# Reviewing a minibinder against an Acidobacteriota protein

A loop tryptophan, set among other aromatic residues and many lysines and arginines, marked the site on the target, a pyridoxamine 5'-phosphate oxidase N-terminal domain-containing protein from Acidobacteriota.

Target sequence: MSNPMPPEIHGQKYICLTTFRKSGAGVSTPVWFGEDAGKVYVMTRSDSGKYKRLRNNPQVQIAACTIRGKIKGPQFPATVRILPSEDWLHAKQTIHRKYWLARVPFLWSKNNVYLEIVVRDTQTS

Starting binder: SEEQEEIASFVYLYLLDQMDVHLNRRNGGGDGDDDDEEEEERLRRYYRRPMDRVLDIMEEIMRRLA

Folding the sequences together gives this model.
């Protein structure tokens, strides 16, 4: 059974994704995201700093934000899985459903990878 | 409008992602052991104002085209 999407994230246009350096310092950036079955999907480049940080530490925080990165709600700890290529089509479709300009072909490059983000399991309550 | 906001957000987020790639390449692309975190953060803060102005300009252009 998948974890429920926090209502503060569900339906939002942007999230601020915070990835962490080896030192523990956070680096935050607004991103487009898709959602399906309680999971968040994000596209990034394999040569980005955020991808490098995720390879070292898949624990992140997400929060709803404005396009300029102004936080609109609570921070949620979450875990990122870097998706294998067989799962990319599903992830891409969740994003394309939400943002029609994401369908433009130049967003398709060989350096694009997809992330699956799940808010930390809350069943411990 | 929604279309104008989506166009502006697309360009802005694309440029932010390109900046993240650039800053990562500036660090040499290793596993982060050699990263200059303070300099990278300084550069991110330095570029924040120009990036905000890019978004302002794009929103103004979109308003004039409507």
């Amino acid at each position: 059974m998948s974890n429920p999407m926090p209502p503060e994230i569900h339906g939002q246009k942007y999230i601020c994704l915070t990835t962490f350096r080896k030192s523990g310092a956070g680096v935050s950036t607004p991103v487009w995201f898709g959602e399906d079955a309680g999971k968040v999907y994000v596209m990034t480049r394999s040569d980005s700093g955020k991808y490098k940080r995720l390879r070292n530490n898949p624990q992140v925080q997400i929060a709803a934000c404005t396009i300029r990165g102004k936080i609109k709600g609570p921070q949620f700890p979450a875990t990122v899985r870097i998706l294998p290529s067989e799962d990319w089509l599903h992830a891409k479709q969740t994003i394309h459903r939400k943002y029609w300009l994401a369908r433009v072909p130049f967003l398709w490059s060989k350096n694009n990878v997809y992330l699956e983000i799940v808010v930390r399991d809350t069943q411990t309550s | 409008s929604e279309e104008q906001e989506e166009i502006a957000s697309f360009v802005y987020l694309y440029l932010l992602d390109q900046m993240d790639v650039h800053l990562n390449r500036r660090n040499g692309g290793g596993d982060g052991d050699d990263d200059d975190e303070e300099e990278e953060e300084r550069l991110r803060r330095y570029y924040r104002r120009p990036m905000d102005r890019v978004l302002d300009i794009m929103e103004e252009i979109m308003r004039r085209l409507a």

The 66-residue binder laid its first helix across the site, with an acidic loop and a second helix adding contacts. All structures were modelled, and their binding was predicted rather than measured.

## 1. V to N at position 21

Binder V21, in the first helix, rested against target R45, D47 and S48. The mutant scored far below the starting design. It could not be placed reliably on the target, perhaps because polar asparagine suited this spot less than a compact, nonpolar valine.

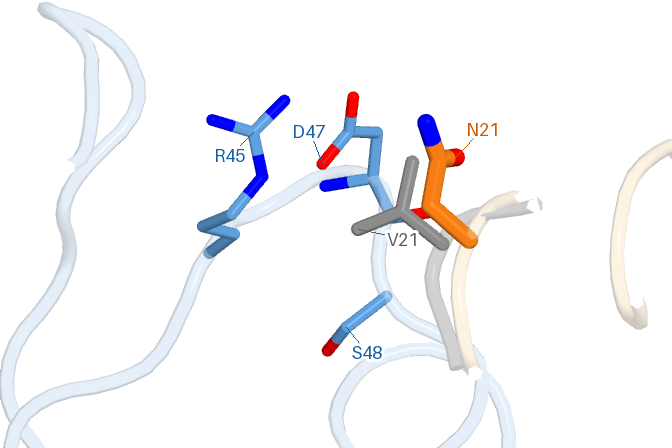
V to N at position 21, with the old side chain gray, the new one orange, and target R45, D47 and S48 blue. The close-ups each come from a single predicted structure, whose polar contacts are dashed; some don't hold up in repeat predictions, and the text doesn't count them.

## 2. M to I at position 51

In the second helix, binder M51 had no lasting contact with the target. Predicted binding was improved, and the mutation was kept. Isoleucine made no lasting contact either, but binder Y12 gained packing against target R68, while binder L13 lost target I67. The effect was probably indirect, possibly a shift in how the helices sat.

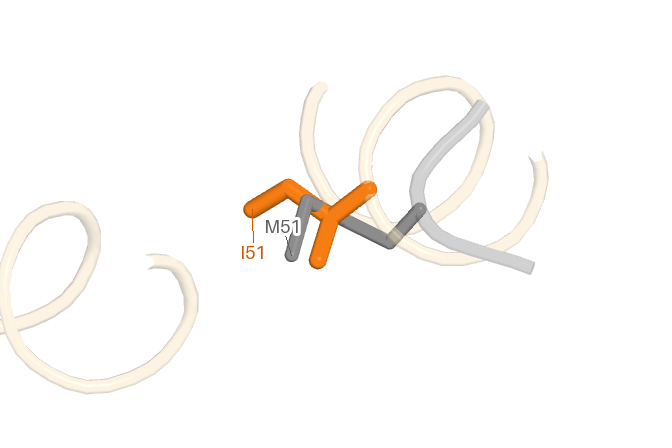
M to I at position 51, with no target residue near enough to draw.

## 3. E to D at position 40

Binder E40 formed a salt bridge with target R21. The mutant scored about level with the best design so far and was not adopted. Aspartate kept the bridge and packed against the same arginine, suggesting that either acid could reach it.

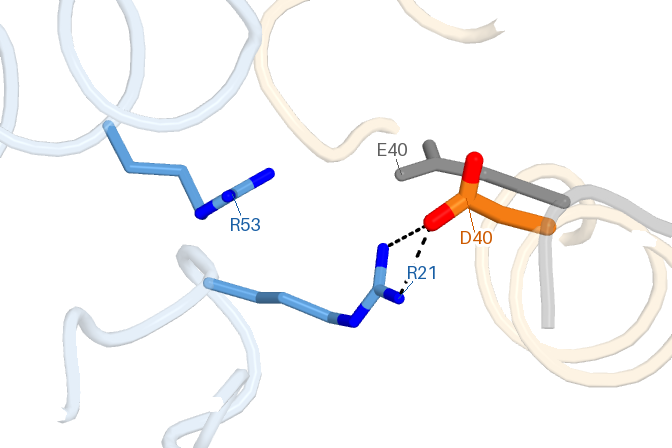
E to D at position 40, beside target R21 and R53.

## 4. D to T at position 20

Binder D20 lay against target G49, hydrogen-bonded to the backbone of G49 and K50, and formed a salt bridge with target R53. Predicted binding was far weaker with threonine, so aspartate stayed. The new side chain only grazed target S48 and G49. A neutral hydroxyl probably could not replace a carboxylate that both accepted backbone hydrogen bonds and balanced positive charge.

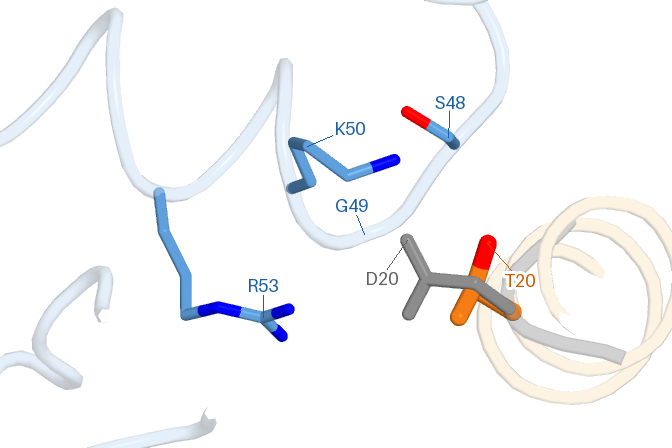
D to T at position 20, with target S48, G49, K50 and R53.

## 5. E to R at position 40

This mutation reversed the charge of binder E40, the salt-bridge partner of target R21. The mutant was predicted to bind more weakly and was dropped. Arginine still packed against R21, but repulsion between the two positive groups had likely replaced the attraction that either acid offered.

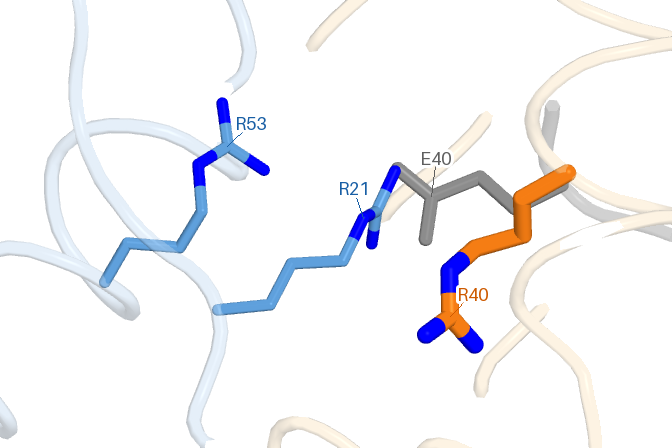
E to R at position 40, near target R21 and R53.

## 6. E to D at position 3

Near the binder's N-terminus, E3 had no consistent partner on the target. The mutant scored above the best design so far and replaced it, retaining I51. Aspartate lay against target W100 and hydrogen-bonded to it. That contact may have helped, although the gain could also have come from removing glutamate.

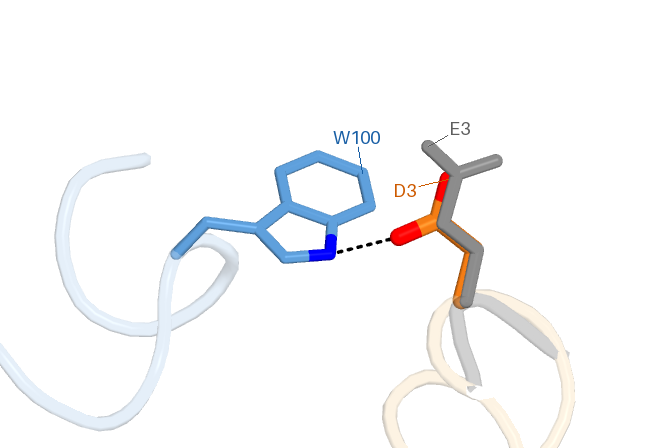
E to D at position 3, next to target W100.

## 7. D to L at position 20

Binder D20 still hydrogen-bonded to the backbone of target G49 and K50, and now formed salt bridges with both K50 and R53. Leucine greatly reduced predicted binding and was rejected. No dependable bound arrangement emerged. As with threonine, the likely cause was the missing carboxylate, here replaced by a side chain unable to hydrogen-bond.

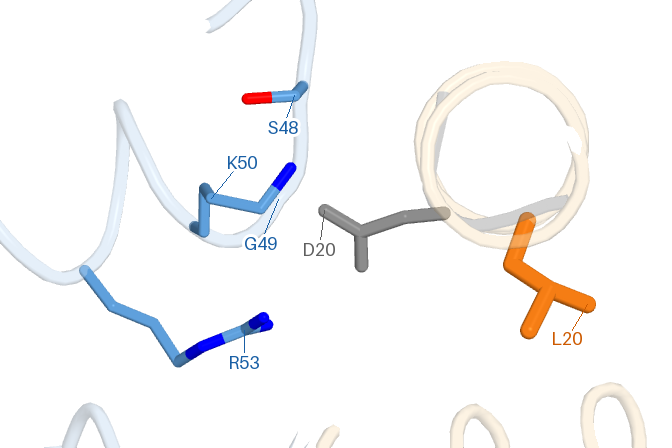
D to L at position 20, overlaid on the earlier design's pose, with target S48, G49, K50 and R53.

## 8. E to R at position 6

Binder E6 nestled against target W32, Y99, W100 and L101, hydrogen-bonding to the backbone of the last two. The mutant scored below the best design so far, and glutamate remained. Arginine merely brushed target W32, K98, W100 and L101, and binder D3 lost its hydrogen bond to W100. The target backbone here seemed to favor an acceptor, which arginine's side chain could not supply.

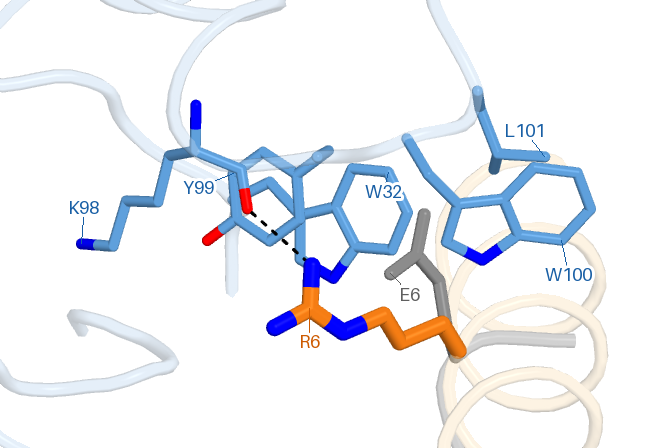
E to R at position 6, among target W32, K98, Y99, W100 and L101.

## 9. D to E at position 33

In the binder's loop, D33 made only glancing contact with target K22. Predicted binding was essentially unchanged, so aspartate was retained. Glutamate touched K22 just as lightly, and binder R53 came near the like-charged target R68. Extra length apparently offered little here.

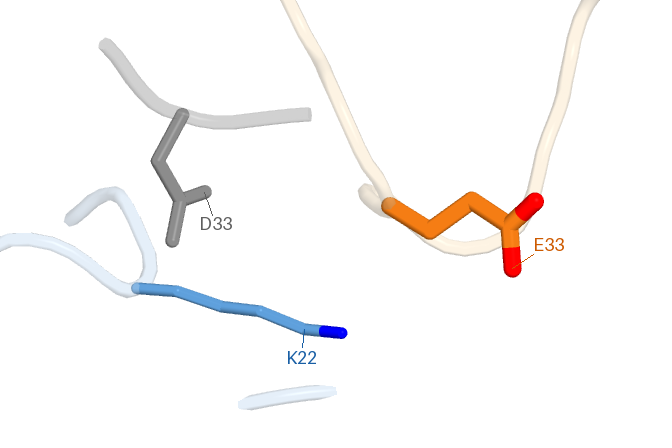
D to E at position 33, with target K22 and the old binder overlaid on the new pose.

## 10. D to H at position 3

Binder D3 packed against and hydrogen-bonded to target W100. With histidine, the design scored about the same, and D3 was carried forward. Histidine held no steady contact, so the bond to W100 appeared dispensable, and the contacts did not explain the earlier gain over glutamate.

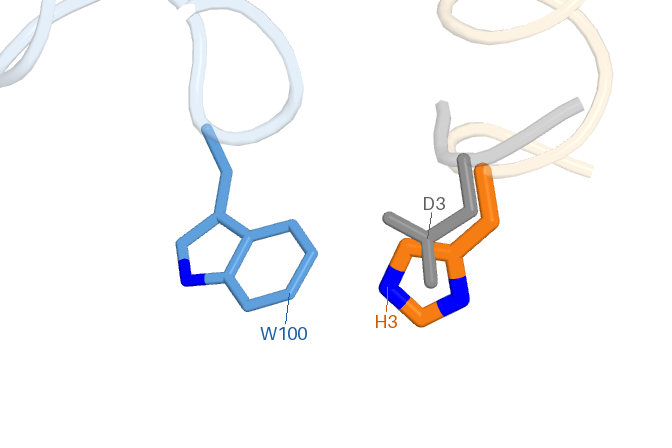
D to H at position 3, beside target W100.

## 11. D to L at position 20 and N to Q at position 24

Binder D20 engaged target G49, K50 and R53. One turn along, binder N24 hydrogen-bonded to the backbone of target D47 and lay against S48 and G49. The double mutant was predicted to bind far more weakly and was discarded. Its placement on the target was uncertain. Leucine alone had already caused a large loss, so glutamine's own effect could not be judged, beyond its failure to compensate.

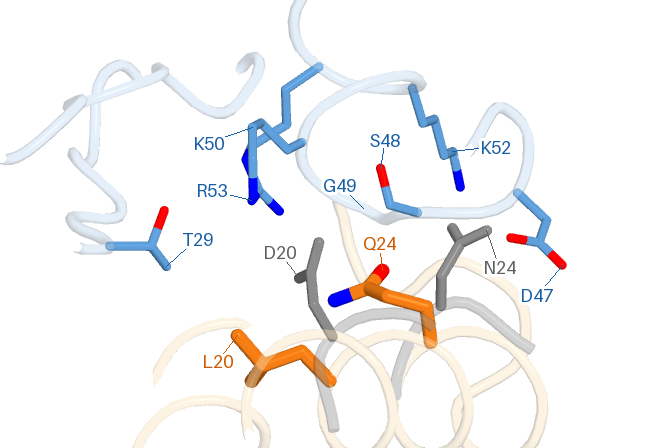
D to L at position 20 and N to Q at position 24, with target T29, D47, S48, G49, K50, K52 and R53.

## 12. Y to Q at position 14 and E to D at position 41

Binder Y14 had no persistent target contact, while binder E41 formed a salt bridge with target R21. Predicted binding was stronger, and both mutations joined D3 and I51. Glutamine packed against target W108, and aspartate preserved the bridge. In the binder's loop, D31 gained a backbone hydrogen bond to target N56, while D33 and D35 paired with target K22 and K52, respectively. These contacts plausibly helped, but neither mutation was tested alone.

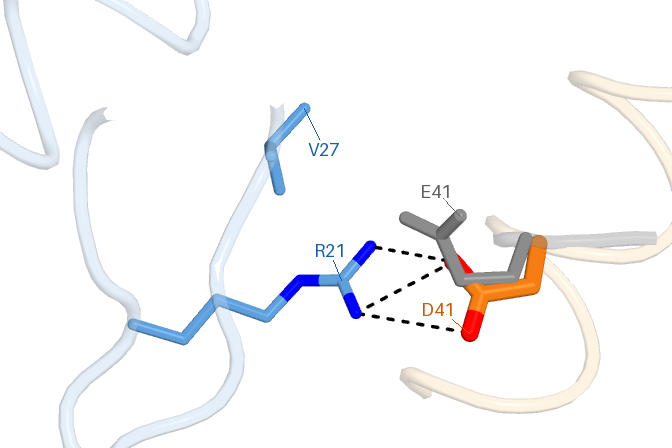
E to D at position 41, with target R21 and V27.

## 13. D to L at position 31

Binder D31 made backbone hydrogen bonds to target K22 and N56, plus a salt bridge with K22. The mutation left predicted binding about the same and was not kept. Leucine gave up those contacts and only skimmed target R55, suggesting that this loop position contributed little overall.

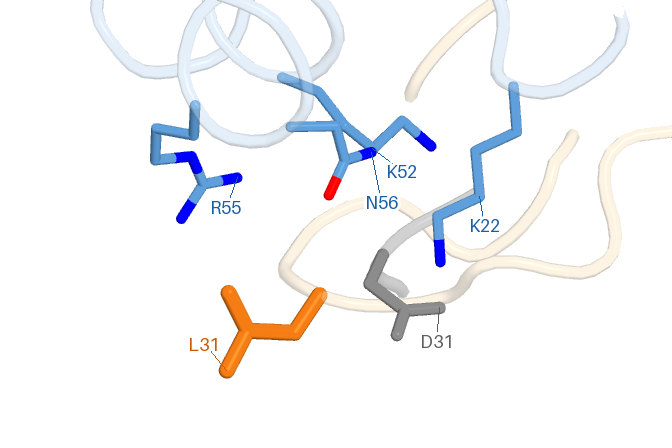
D to L at position 31, near target K22, K52, R55 and N56.

## 14. S to A at position 9 and Q to Y at position 14

Binder S9 hydrogen-bonded to target Y14 and W32 and also touched I67, while binder Q14 met target W108. This mutant scored below the best design so far and was set aside. Alanine packed against serine's former partners without hydrogen bonds, and the restored tyrosine lost W108. The recently gained loop contacts vanished, although binder D20 regained a salt bridge with target K50. Either mutation, or both, could have been responsible.

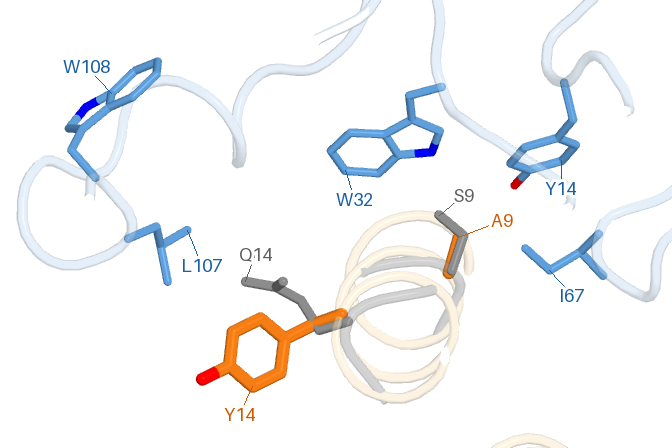
S to A at position 9 and Q to Y at position 14, with target Y14, W32, I67, L107 and W108.

## 15. E to I at position 6 and Q to F at position 14

Binder E6 bonded to the backbone of target W100 and L101 and touched W32 and Y99, while binder Q14 rested on target W108. Predicted binding was reduced, and neither mutation was retained. Isoleucine kept only W32, and phenylalanine found no stable partner. Binder E5 gained a salt bridge with target K13, but binder F10 lost W108 and binder E37 lost its bridge to target R21. Losing the backbone bonds may have mattered, as with arginine, though the two mutations' effects could not be separated.

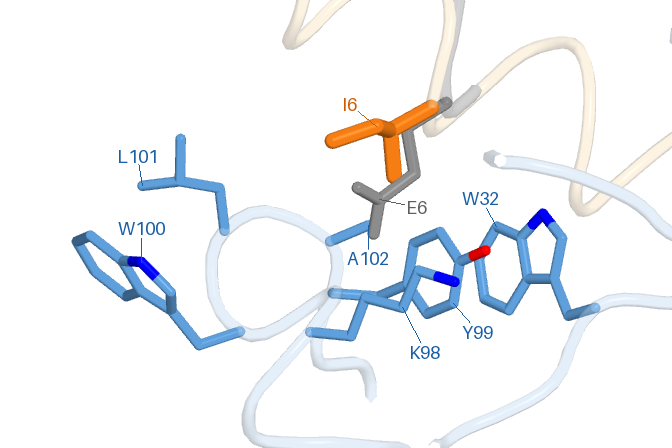
E to I at position 6, among target W32, K98, Y99, W100, L101 and A102.

## 16. L to V at position 55

From the second helix, binder L55 pressed against target I67 and R68. Predicted binding was weaker with valine, so leucine stayed. Valine reached only R68, and binder L13 lost its packing against target Y14. The shorter side chain probably left I67 less well covered.

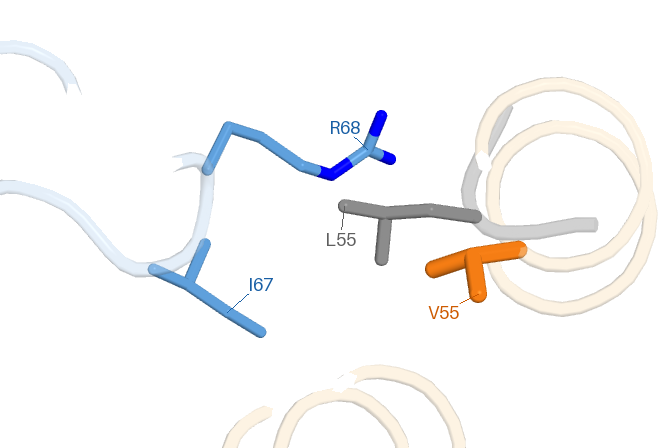
L to V at position 55, beside target I67 and R68.

## The resulting design and the target's preferences

The best design overall was mutant 12, which scored far above the start and had a confidently modelled interface. It carried E to D at position 3, Y to Q at position 14, E to D at position 41 and M to I at position 51.

Final binder: SEDQEEIASFVYLQLLDQMDVHLNRRNGGGDGDDDDEEEEDRLRRYYRRPIDRVLDIMEEIMRRLA

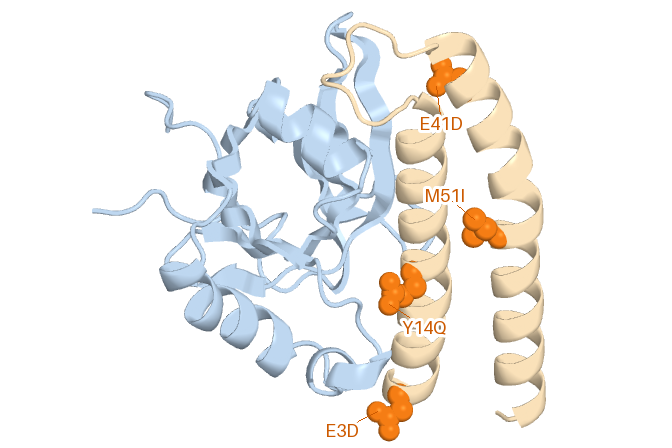
The whole final complex, with the target pale blue, the binder pale orange and side chains that differ from the start as orange spheres.

The predictions most strongly favored aspartate at binder position 20, facing the backbone of target G49 and K50, and nonpolar valine at position 21. They also favored glutamate at position 6 against the backbone of target W100 and L101, either acid at position 40 opposite target R21, and leucine's reach at position 55. Binder F10 and L13 covered target W32 but were never varied. I51 was preferred without touching the target steadily, whereas support for binder S9, Q14 and D41 came only from paired mutations. Position 3 accepted aspartate or histidine, and loop positions 31 and 33 tolerated the changes tried.

The changes predicted to weaken binding, and so to avoid, were removing the carboxylate at position 20 or 6, placing asparagine at position 21, putting positive charge at position 40, and shortening the side chain at position 55.